Mutating an antibody Fv against a Brevibacillus WYL domain-containing protein

Target, a WYL domain-containing protein from Brevibacillus: MRSELERYCQRQQTVELIYLSRSGETTKRAVKIIAVNGDRIKAYCYTRRAYRVFCLANILAVAPRDDQAAGM

Starting Fv, numbered sequentially along each chain: VH: EVQLQQSGPDLVKPGASVKISCKTSGYNFLGEDMHWVKQSHGKSLEWIGGIAPRVGIISYNQKFKDKATMTVDKSSSTGYMELRSLTSEDSAVYYCTRDESTDPEGSYLAYWGQGTLVTVSS VL: DIQMTQTTSSLSASLGDRVTITCSASQGIKNELNWYQQKPDGTVKLLIYYASSSSSGVPSRFSGSGSGTDYSLTISNLEPEDIATYYCQQSYSYPLTFGGGTKLEIK

The predicted pose of the binder on its target:
């Protein structure tokens, strides 16, 4: 998970996160990862138009979203 | 203990600039975002913008994008906000605040500086 | 931009009263709503975040509720130190926006 997130961060790749929220719900978030730091990431959330912090342990899945996202 | 200590009040002339400081202590300055908020006399609070000191990301309220410039000095754990081309409408109390969020359900402004009064006189 | 509306700008109450301050958003904000207290000297303190979560050190007589677009701050058993102006603020999207404030006064 961590290394995958770091690659998406380096590529400036928009991703979808499946995230376990504080209430116990699973949520789907379209984000651009800005930094991976310790047990957290900082990302821009497109639906909220705001920067948010995500705990790595609560990221259940990640997938690329942009049709233009070609791996290097 | 978390503290945000702002510079003292300023009386300035129209057309000038002012730079407000916000010295922080009691937390990891690089770990949390700093925000700036304006309160005009008898009016509500307006968000000016936020800055993430670790990565240097800056988000401005579009209303203030051409008025305010936020910067940080990591070595002194101090944030700054400069207001330029001052008019009487810029007379207000300005607050620095610390955004505290450990989850993506939103942020909240947990700690506030004491405020800095800026008075623009003709 | 999301507009936050506090229709009551001033509210009078007696010590010991139960007071409710309301706030509405121009769109759903999924409980990403905070409440702040500003004392007459200008000091600002976070009371409630995420609609109903209490900030550290906030007396239990302060409680938040609501969902969607409609939110409330309730002060049970009003005390003299509760005389202040109360602001709601949404953190759902940038720009962050505040309600107009509700000034709480003693009769």
């Amino acid at each position: 998970m961590r290394s995958e997130l770091e690659r998406y961060c380096q590529r400036q790749q928009t991703v979808e996160l499946i995230y376990l929220s504080r209430s116990g719900e699973t949520t789907k978030r379209a984000v651009k990862i800005i930094a991976v730091n310790g047990d957290r990431i900082k990302a821009y959330c497109y639906t909220r138009r705001a920067y948010r912090v995500f705990c790595l342990a609560n990221i259940l899945a990640v997938a690329p979203r942009d049709d233009q996202a070609a791996g290097m | 203990e978390v503290q945000l200590q702002q510079s003292g009040p300023d009386l300035v002339k129209p057309g000038a600039s002012v730079k407000i400081s916000c010295k922080t202590s009691g937390y990891n300055f690089l770990g949390e975002d700093m925000h700036w908020v304006k309160q005009s006399h008898g009016k509500s609070l307006e968000w000016i913008g936020g800055i993430a000191p670790r990565v240097g990301i800056i988000s401005y309220n579009q209303k203030f994008k051409d008025k305010a410039t936020m910067t940080v000095d990591k070595s002194s754990s101090t944030g700054y906000m400069e207001l330029r081309s001052l008019t009487s409408e810029d007379s207000a109390v300005y607050y620095c605040t610390r955004d505290e969020s450990t989850d993506p359900e939103g942020s909240y402004l947990a700690y506030w500086g004491q405020g800095t009064l800026v008075t623009v006189s003709s | 931009d999301i507009q936050m509306t506090q229709t009551t700008s001033s509210l009078s109450a007696s010590l010991g009263d139960r007071v409710t301050i309301t706030c509405s958003a121009s769109q759903g904000i999924k409980n990403e709503l905070n409440w702040y207290q500003q004392k007459p000297d200008g000091t600002v303190k976070l009371l409630i975040y995420y609609a109903s979560s209490s900030s550290s050190g906030v007396p239990s007589r302060f409680s938040g509720s609501g969902s969607g677009t409609d939110y409330s701050l309730t002060i049970s058993n009003l005390e003299p130190e509760d005389i202040a102006t109360y602001y709601c603020q949404q953190s759902y999207s940038y720009p962050l926006t505040f309600g107009g404030g509700t000034k709480l006064e003693i009769k």

All structures and binding outcomes here are computed predictions, not assay measurements.

1. The first step is heavy Asp33Ala + Pro104Ala. Heavy Asp33 forms a salt bridge with target Lys42, and heavy Pro104 rests against target Tyr19, Arg29, Arg52 and Phe54. Judged against the start, the predicted hold is far firmer, so this becomes the working design. The pose shifts: heavy Ala33 meets target Tyr51, heavy Glu32 takes over the salt bridge, and heavy Ala104 pairs backbones with target Val53. Alanine's backbone NH, which proline lacks, may help, but neither mutation is tested alone.

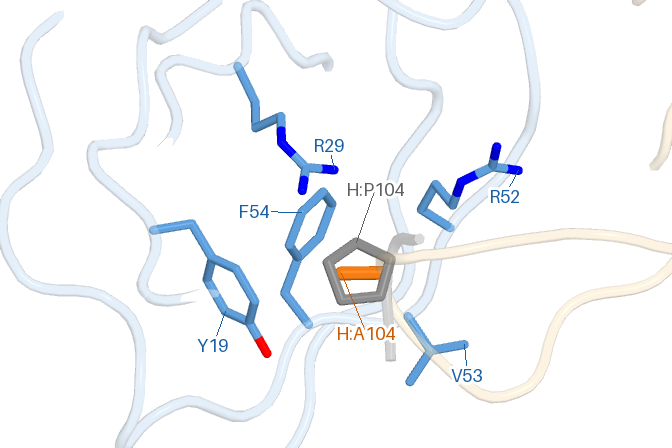
Heavy Pro104Ala (old side chain gray, new orange), with target Tyr19, Arg29, Arg52, Val53 and Phe54 in blue. In every panel, a dashed line is a polar contact in that particular model; the description keeps to bonds found in a majority of the models.

2. Heavy Ser101Leu + Asp103Trp + Ala104Tyr changes CDR-H3. The serine grazes target residues 51–53, the aspartate pairs with target Arg22, and the alanine contacts target Tyr19 and Phe54. Honestly, the prediction looks like a big step backward. No reliable pose emerges; perhaps three larger side chains cannot fit so near the target strand.

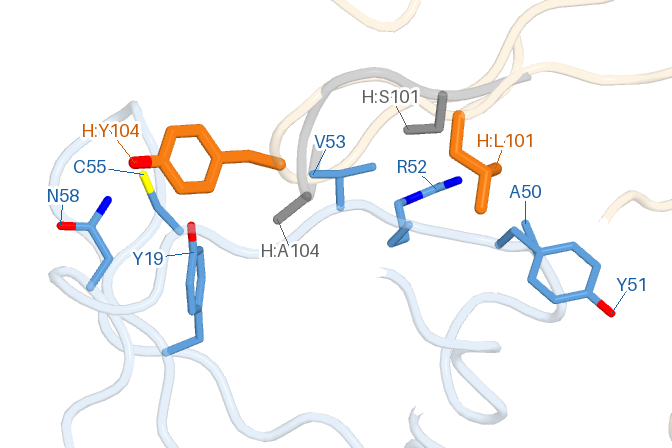
Heavy Ala104Tyr + Ser101Leu overlaid on the earlier pose, with target Tyr19, Tyr51, Arg52 and Val53.

3. Heavy Glu32Met + Glu105Gln replaces the salt-bridge partners of target Lys42 and Arg29, respectively. Modeling suggests a large loss of affinity. Both new residues only skim the target, so this basic surface probably favors at least one of those negative charges.

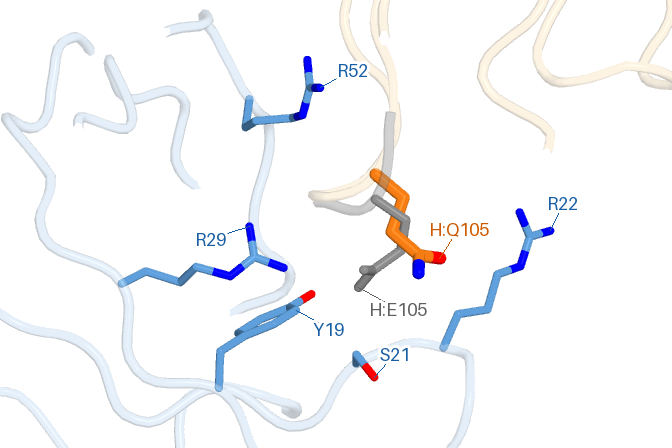
Heavy Glu105Gln, with target Ser21, Arg22, Arg29 and Arg52.

4. Heavy Leu30Met + Ser101Phe + Thr102Val alters three residues with only faint contacts along target residues 51–53. Predicted binding underperforms the working design. Heavy Phe101 presses against that stretch and target Lys42, but light Ser91 and Tyr92 lose backbone hydrogen bonds to target Arg48. The ring may nudge the light chain out of place.

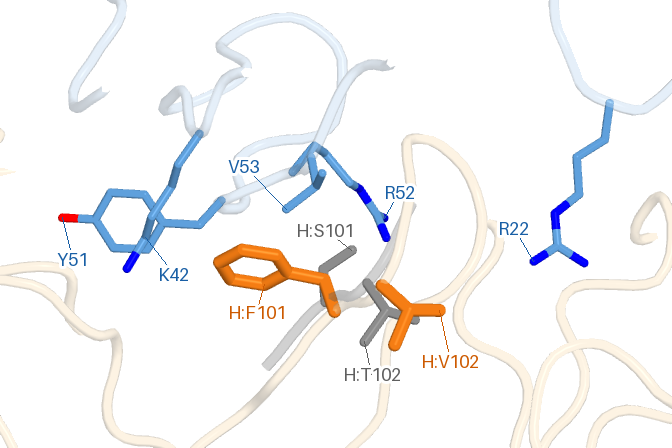
Heavy Ser101Phe + Thr102Val, with target Lys42, Tyr51, Arg52 and Val53.

5. In heavy Asp103Ser + Glu105Thr + Gly106His, the original acids pair with target Arg22 and Arg29, while the glycine brushes target Arg52. Against the working design, the computed hold is looser. Heavy Ser103 keeps the backbone bond to target Val53, but both salt bridges go and the histidine adds little. Lost charge complementarity is a plausible cause.

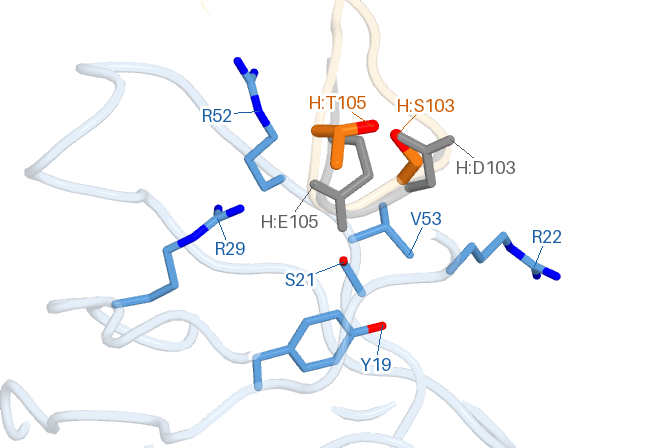
Heavy Glu105Thr + Asp103Ser, with target Arg22, Arg29 and Val53.

6. Heavy Leu30Lys + Ser59Arg changes residues that just reach target Tyr51 and Arg49, respectively. In the model, this mutant looks like a setback. Heavy Lys30 gains a backbone hydrogen bond to target Lys42, but heavy Arg59 lies against target Arg49, where like charges probably repel.

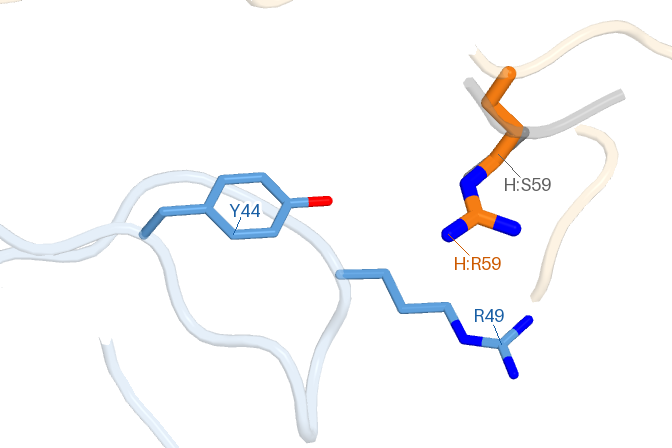
Heavy Ser59Arg, with target Tyr44 and Arg49.

7. Next is heavy Arg54Tyr + Ile57Trp + Gly106Gln. In CDR-H2, the arginine leans on target Ile34 and the isoleucine on target Tyr44 and Tyr46; the CDR-H3 glycine makes little contact. The calculations suggest the binder loses affinity. Heavy Tyr54 additionally reaches target Gln12 and Lys32, but heavy Trp57 misses target Tyr46, and light Lys30 loses its bridge to target Glu25. The aromatics may be too bulky here.

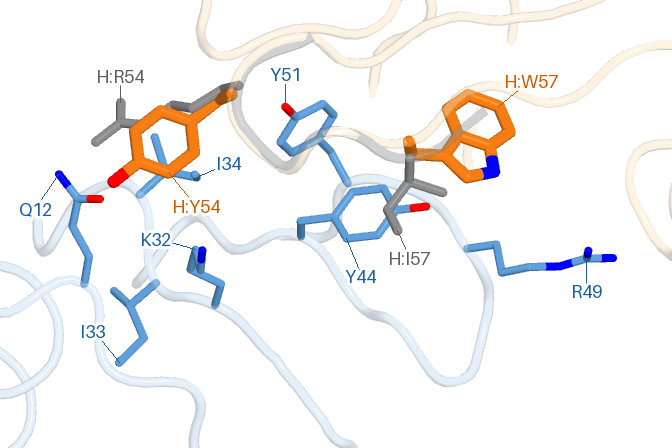
Heavy Arg54Tyr + Ile57Trp, with target Gln12, Lys32, Ile34 and Tyr44.

8. Heavy Gly31Arg + light Tyr94Leu replaces two hydrogen bonders: the glycine backbone engages target Lys42, and the tyrosine engages the backbone of target Arg49. Modeled binding falls short of the working design. Heavy Arg31 contacts target Ile34 and light Leu94 stays against target Arg49, but both hydrogen bonds disappear, which likely outweighs that packing.

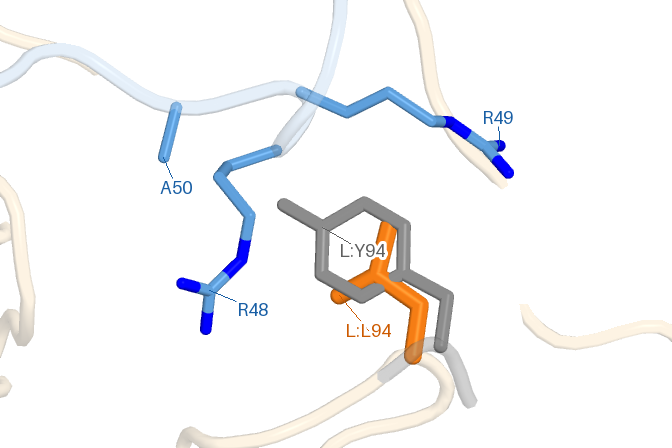
Light Tyr94Leu, with target Arg48, Arg49 and Ala50.

9. Heavy Gly31Leu + Ser101Val + Asp103Ser revisits the glycine bonded to target Lys42, the serine skimming target residues 51–53, and the aspartate paired with target Arg22. The predicted hold is firmer, making this the working design. Heavy Leu31 keeps the backbone bond while reaching target Ile34, and heavy Val101 settles against target Tyr51, Arg52 and Val53. Heavy Ser103 retains its backbone pairing. Modest hydrophobic additions seem to outweigh the salt bridges lost to target Arg22 and Arg29.

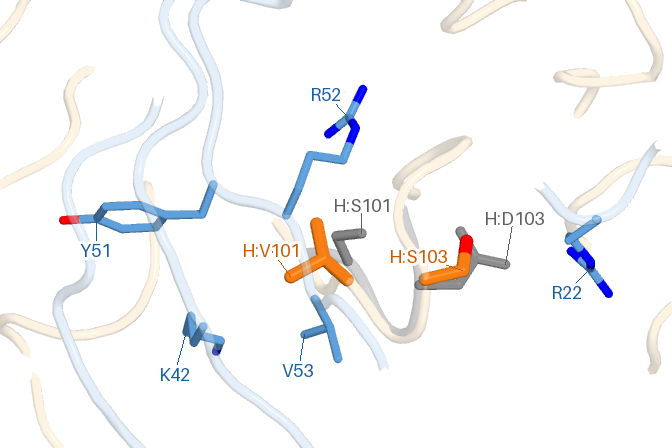
Heavy Ser101Val + Asp103Ser, with target Arg22, Tyr51, Arg52 and Val53.

10. In heavy Ala33Leu + Ile57Asn, the alanine starts against target Tyr51 and the isoleucine against target Tyr44 and Tyr46. Honestly, the prediction looks like a wash, so the working design stays. Heavy Leu33 still contacts target Tyr51, and heavy Asn57 trades its packing for a hydrogen bond to that residue. Gains and losses apparently cancel.

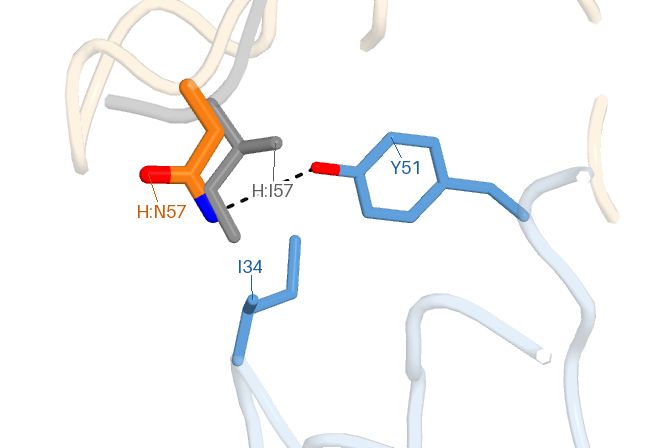
Heavy Ile57Asn, with the old binder overlaid on the new pose beside target Ile34 and Tyr51.

11. Heavy Val101Leu + light Tyr92Leu + light Tyr94Thr changes the valine on target residues 51–53 and the CDR-L3 tyrosines hydrogen-bonded to target Arg48 and Arg49. Modeling suggests affinity drops sharply. Heavy Leu101 touches the same residues, but both light-chain positions lose their hydrogen bonds. Those losses may be responsible, though the longer leucine could also disturb the fit.

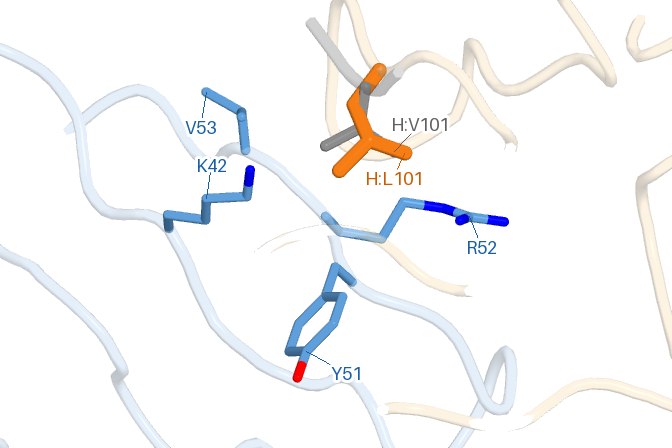
Heavy Val101Leu, with target Lys42, Tyr51, Arg52 and Val53.

12. Now take heavy Pro53Asp + heavy Glu105Thr + light Glu32Ile. The proline grazes target Tyr51, heavy Glu105 contacts target Ser21, Arg22 and Arg48, and light Glu32 bridges to target Arg48. Predicted binding greatly underperforms the working design. Without a dependable pose there are no contacts to interpret, though removing two acids near target arginines is a reasonable suspect.

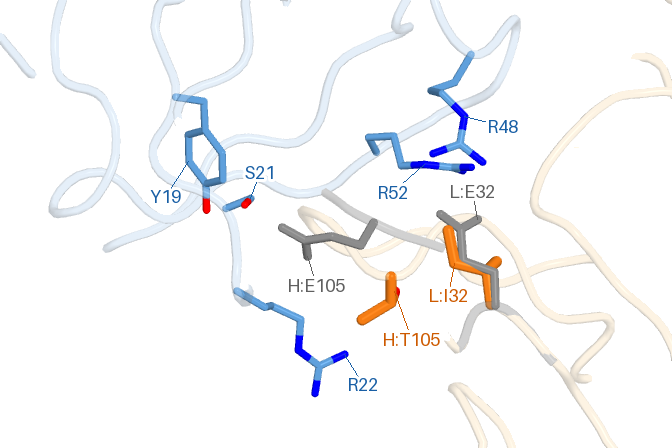
Heavy Glu105Thr + light Glu32Ile overlaid on the earlier pose, with target Ser21, Arg22, Arg48 and Arg52.

13. In heavy Arg54Ala + heavy Glu105Asp + light Leu96Tyr, the arginine contacts target Ile34 and Tyr51, the glutamate lies along target Ser21 and Arg22, and the leucine has no stable contact. The computed hold is firmer, and all three mutations carry forward. Heavy Ala54 preserves both contacts, heavy Asp105 bridges to target Arg29 and Arg48, and light Tyr96 remains unengaged. The shorter acid may position its charge better, though its contribution is not isolated.

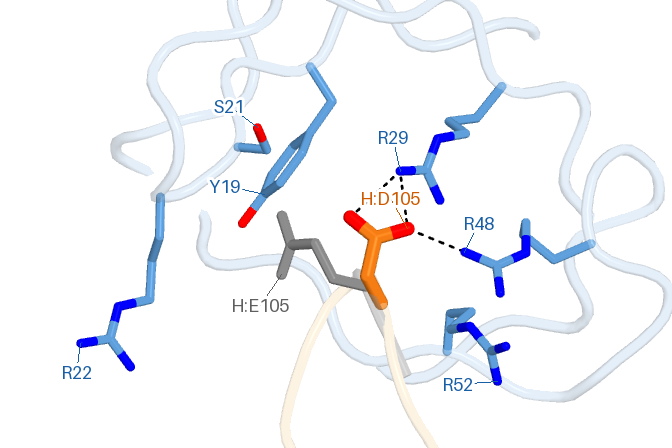
Heavy Glu105Asp, with target Ser21, Arg22, Arg29 and Arg48.

14. Heavy Glu32Tyr + Ala104Pro replaces the salt-bridge partner of target Lys42 and a backbone partner of target Val53. The modeled mutant looks like a draw and is not kept. Both interactions vanish, while heavy Pro104 still rests on target Tyr19 and Phe54, and light Ser91 regains a backbone bond to target Arg48. The contacts do not fully explain this tolerance.

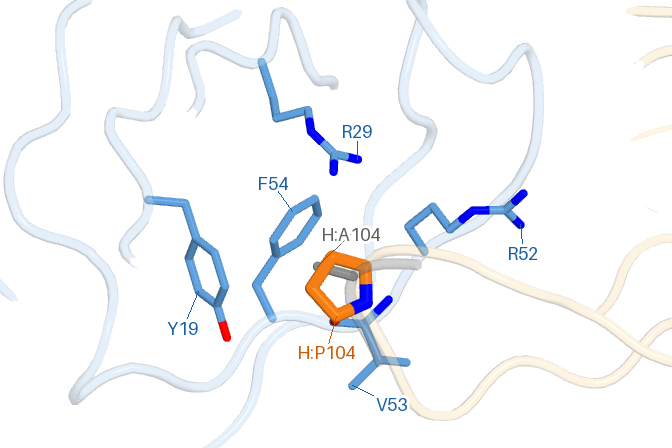
Heavy Ala104Pro, with target Tyr19, Val53 and Phe54.

15. Heavy Pro53Glu + heavy Ala54Pro + light Tyr92Val alters two CDR-H2 residues on target Tyr51 and the tyrosine whose backbone bonds to target Arg48. Modeling suggests a steep loss of affinity. Heavy Glu53 makes no lasting contact, while heavy Pro54 and light Val92 lose their backbone hydrogen bonds. Moving the proline may reshape the loop, but the light-chain change could matter too.

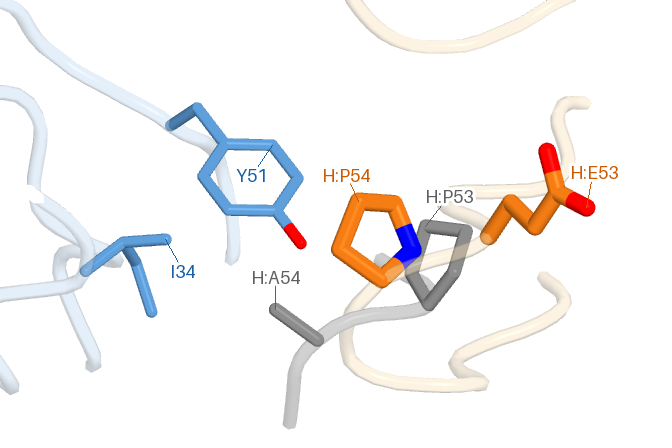
Heavy Ala54Pro + Pro53Glu, with target Ile34 and Tyr51.

The best design combines steps 1, 9 and 13: heavy Gly31Leu + Asp33Ala + Arg54Ala + Ser101Val + Asp103Ser + Pro104Ala + Glu105Asp, with light Leu96Tyr. It is predicted to bind far better than the start, through a confidently modeled interface.

Final sequence: VH: EVQLQQSGPDLVKPGASVKISCKTSGYNFLLEAMHWVKQSHGKSLEWIGGIAPAVGIISYNQKFKDKATMTVDKSSSTGYMELRSLTSEDSAVYYCTRDEVTSADGSYLAYWGQGTLVTVSS VL: DIQMTQTTSSLSASLGDRVTITCSASQGIKNELNWYQQKPDGTVKLLIYYASSSSSGVPSRFSGSGSGTDYSLTISNLEPEDIATYYCQQSYSYPYTFGGGTKLEIK

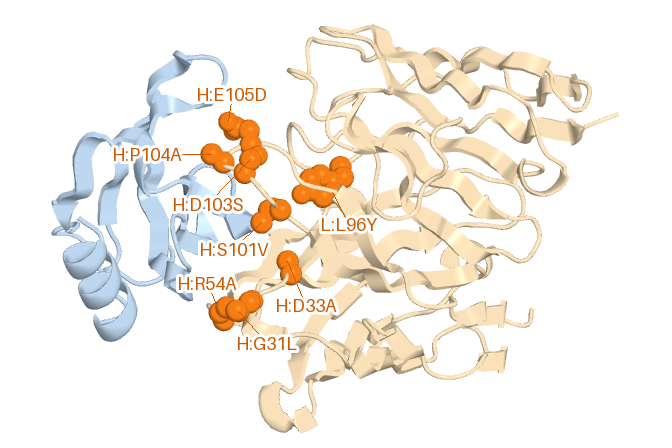
The final complex, with the target pale blue, the binder pale orange and side chains differing from the start as orange spheres.

So what does this target want? The predictions favor small to medium nonpolar side chains at heavy 31, 33 and 52–55, covering target Ile34, Tyr44 and Tyr51. In CDR-H3, they favor valine at heavy 101 and compact residues at heavy 103 and 104, with backbone pairing to target Val53 and packing against target Tyr19 and Phe54. Acids at heavy 105 and light 32 complement target Arg29 and Arg48, while light Tyr92 and Tyr94 supply hydrogen bonds to target Arg48 and Arg49. Heavy 32, 33, 57 and 104 show some latitude.

The predictions argue against bulky aromatics in CDR-H2 and CDR-H3, added positive charge, neutralizing heavy 105, acids at heavy 53, and replacing those light-chain tyrosines. Since every step bundles mutations, each single-position preference remains an inference.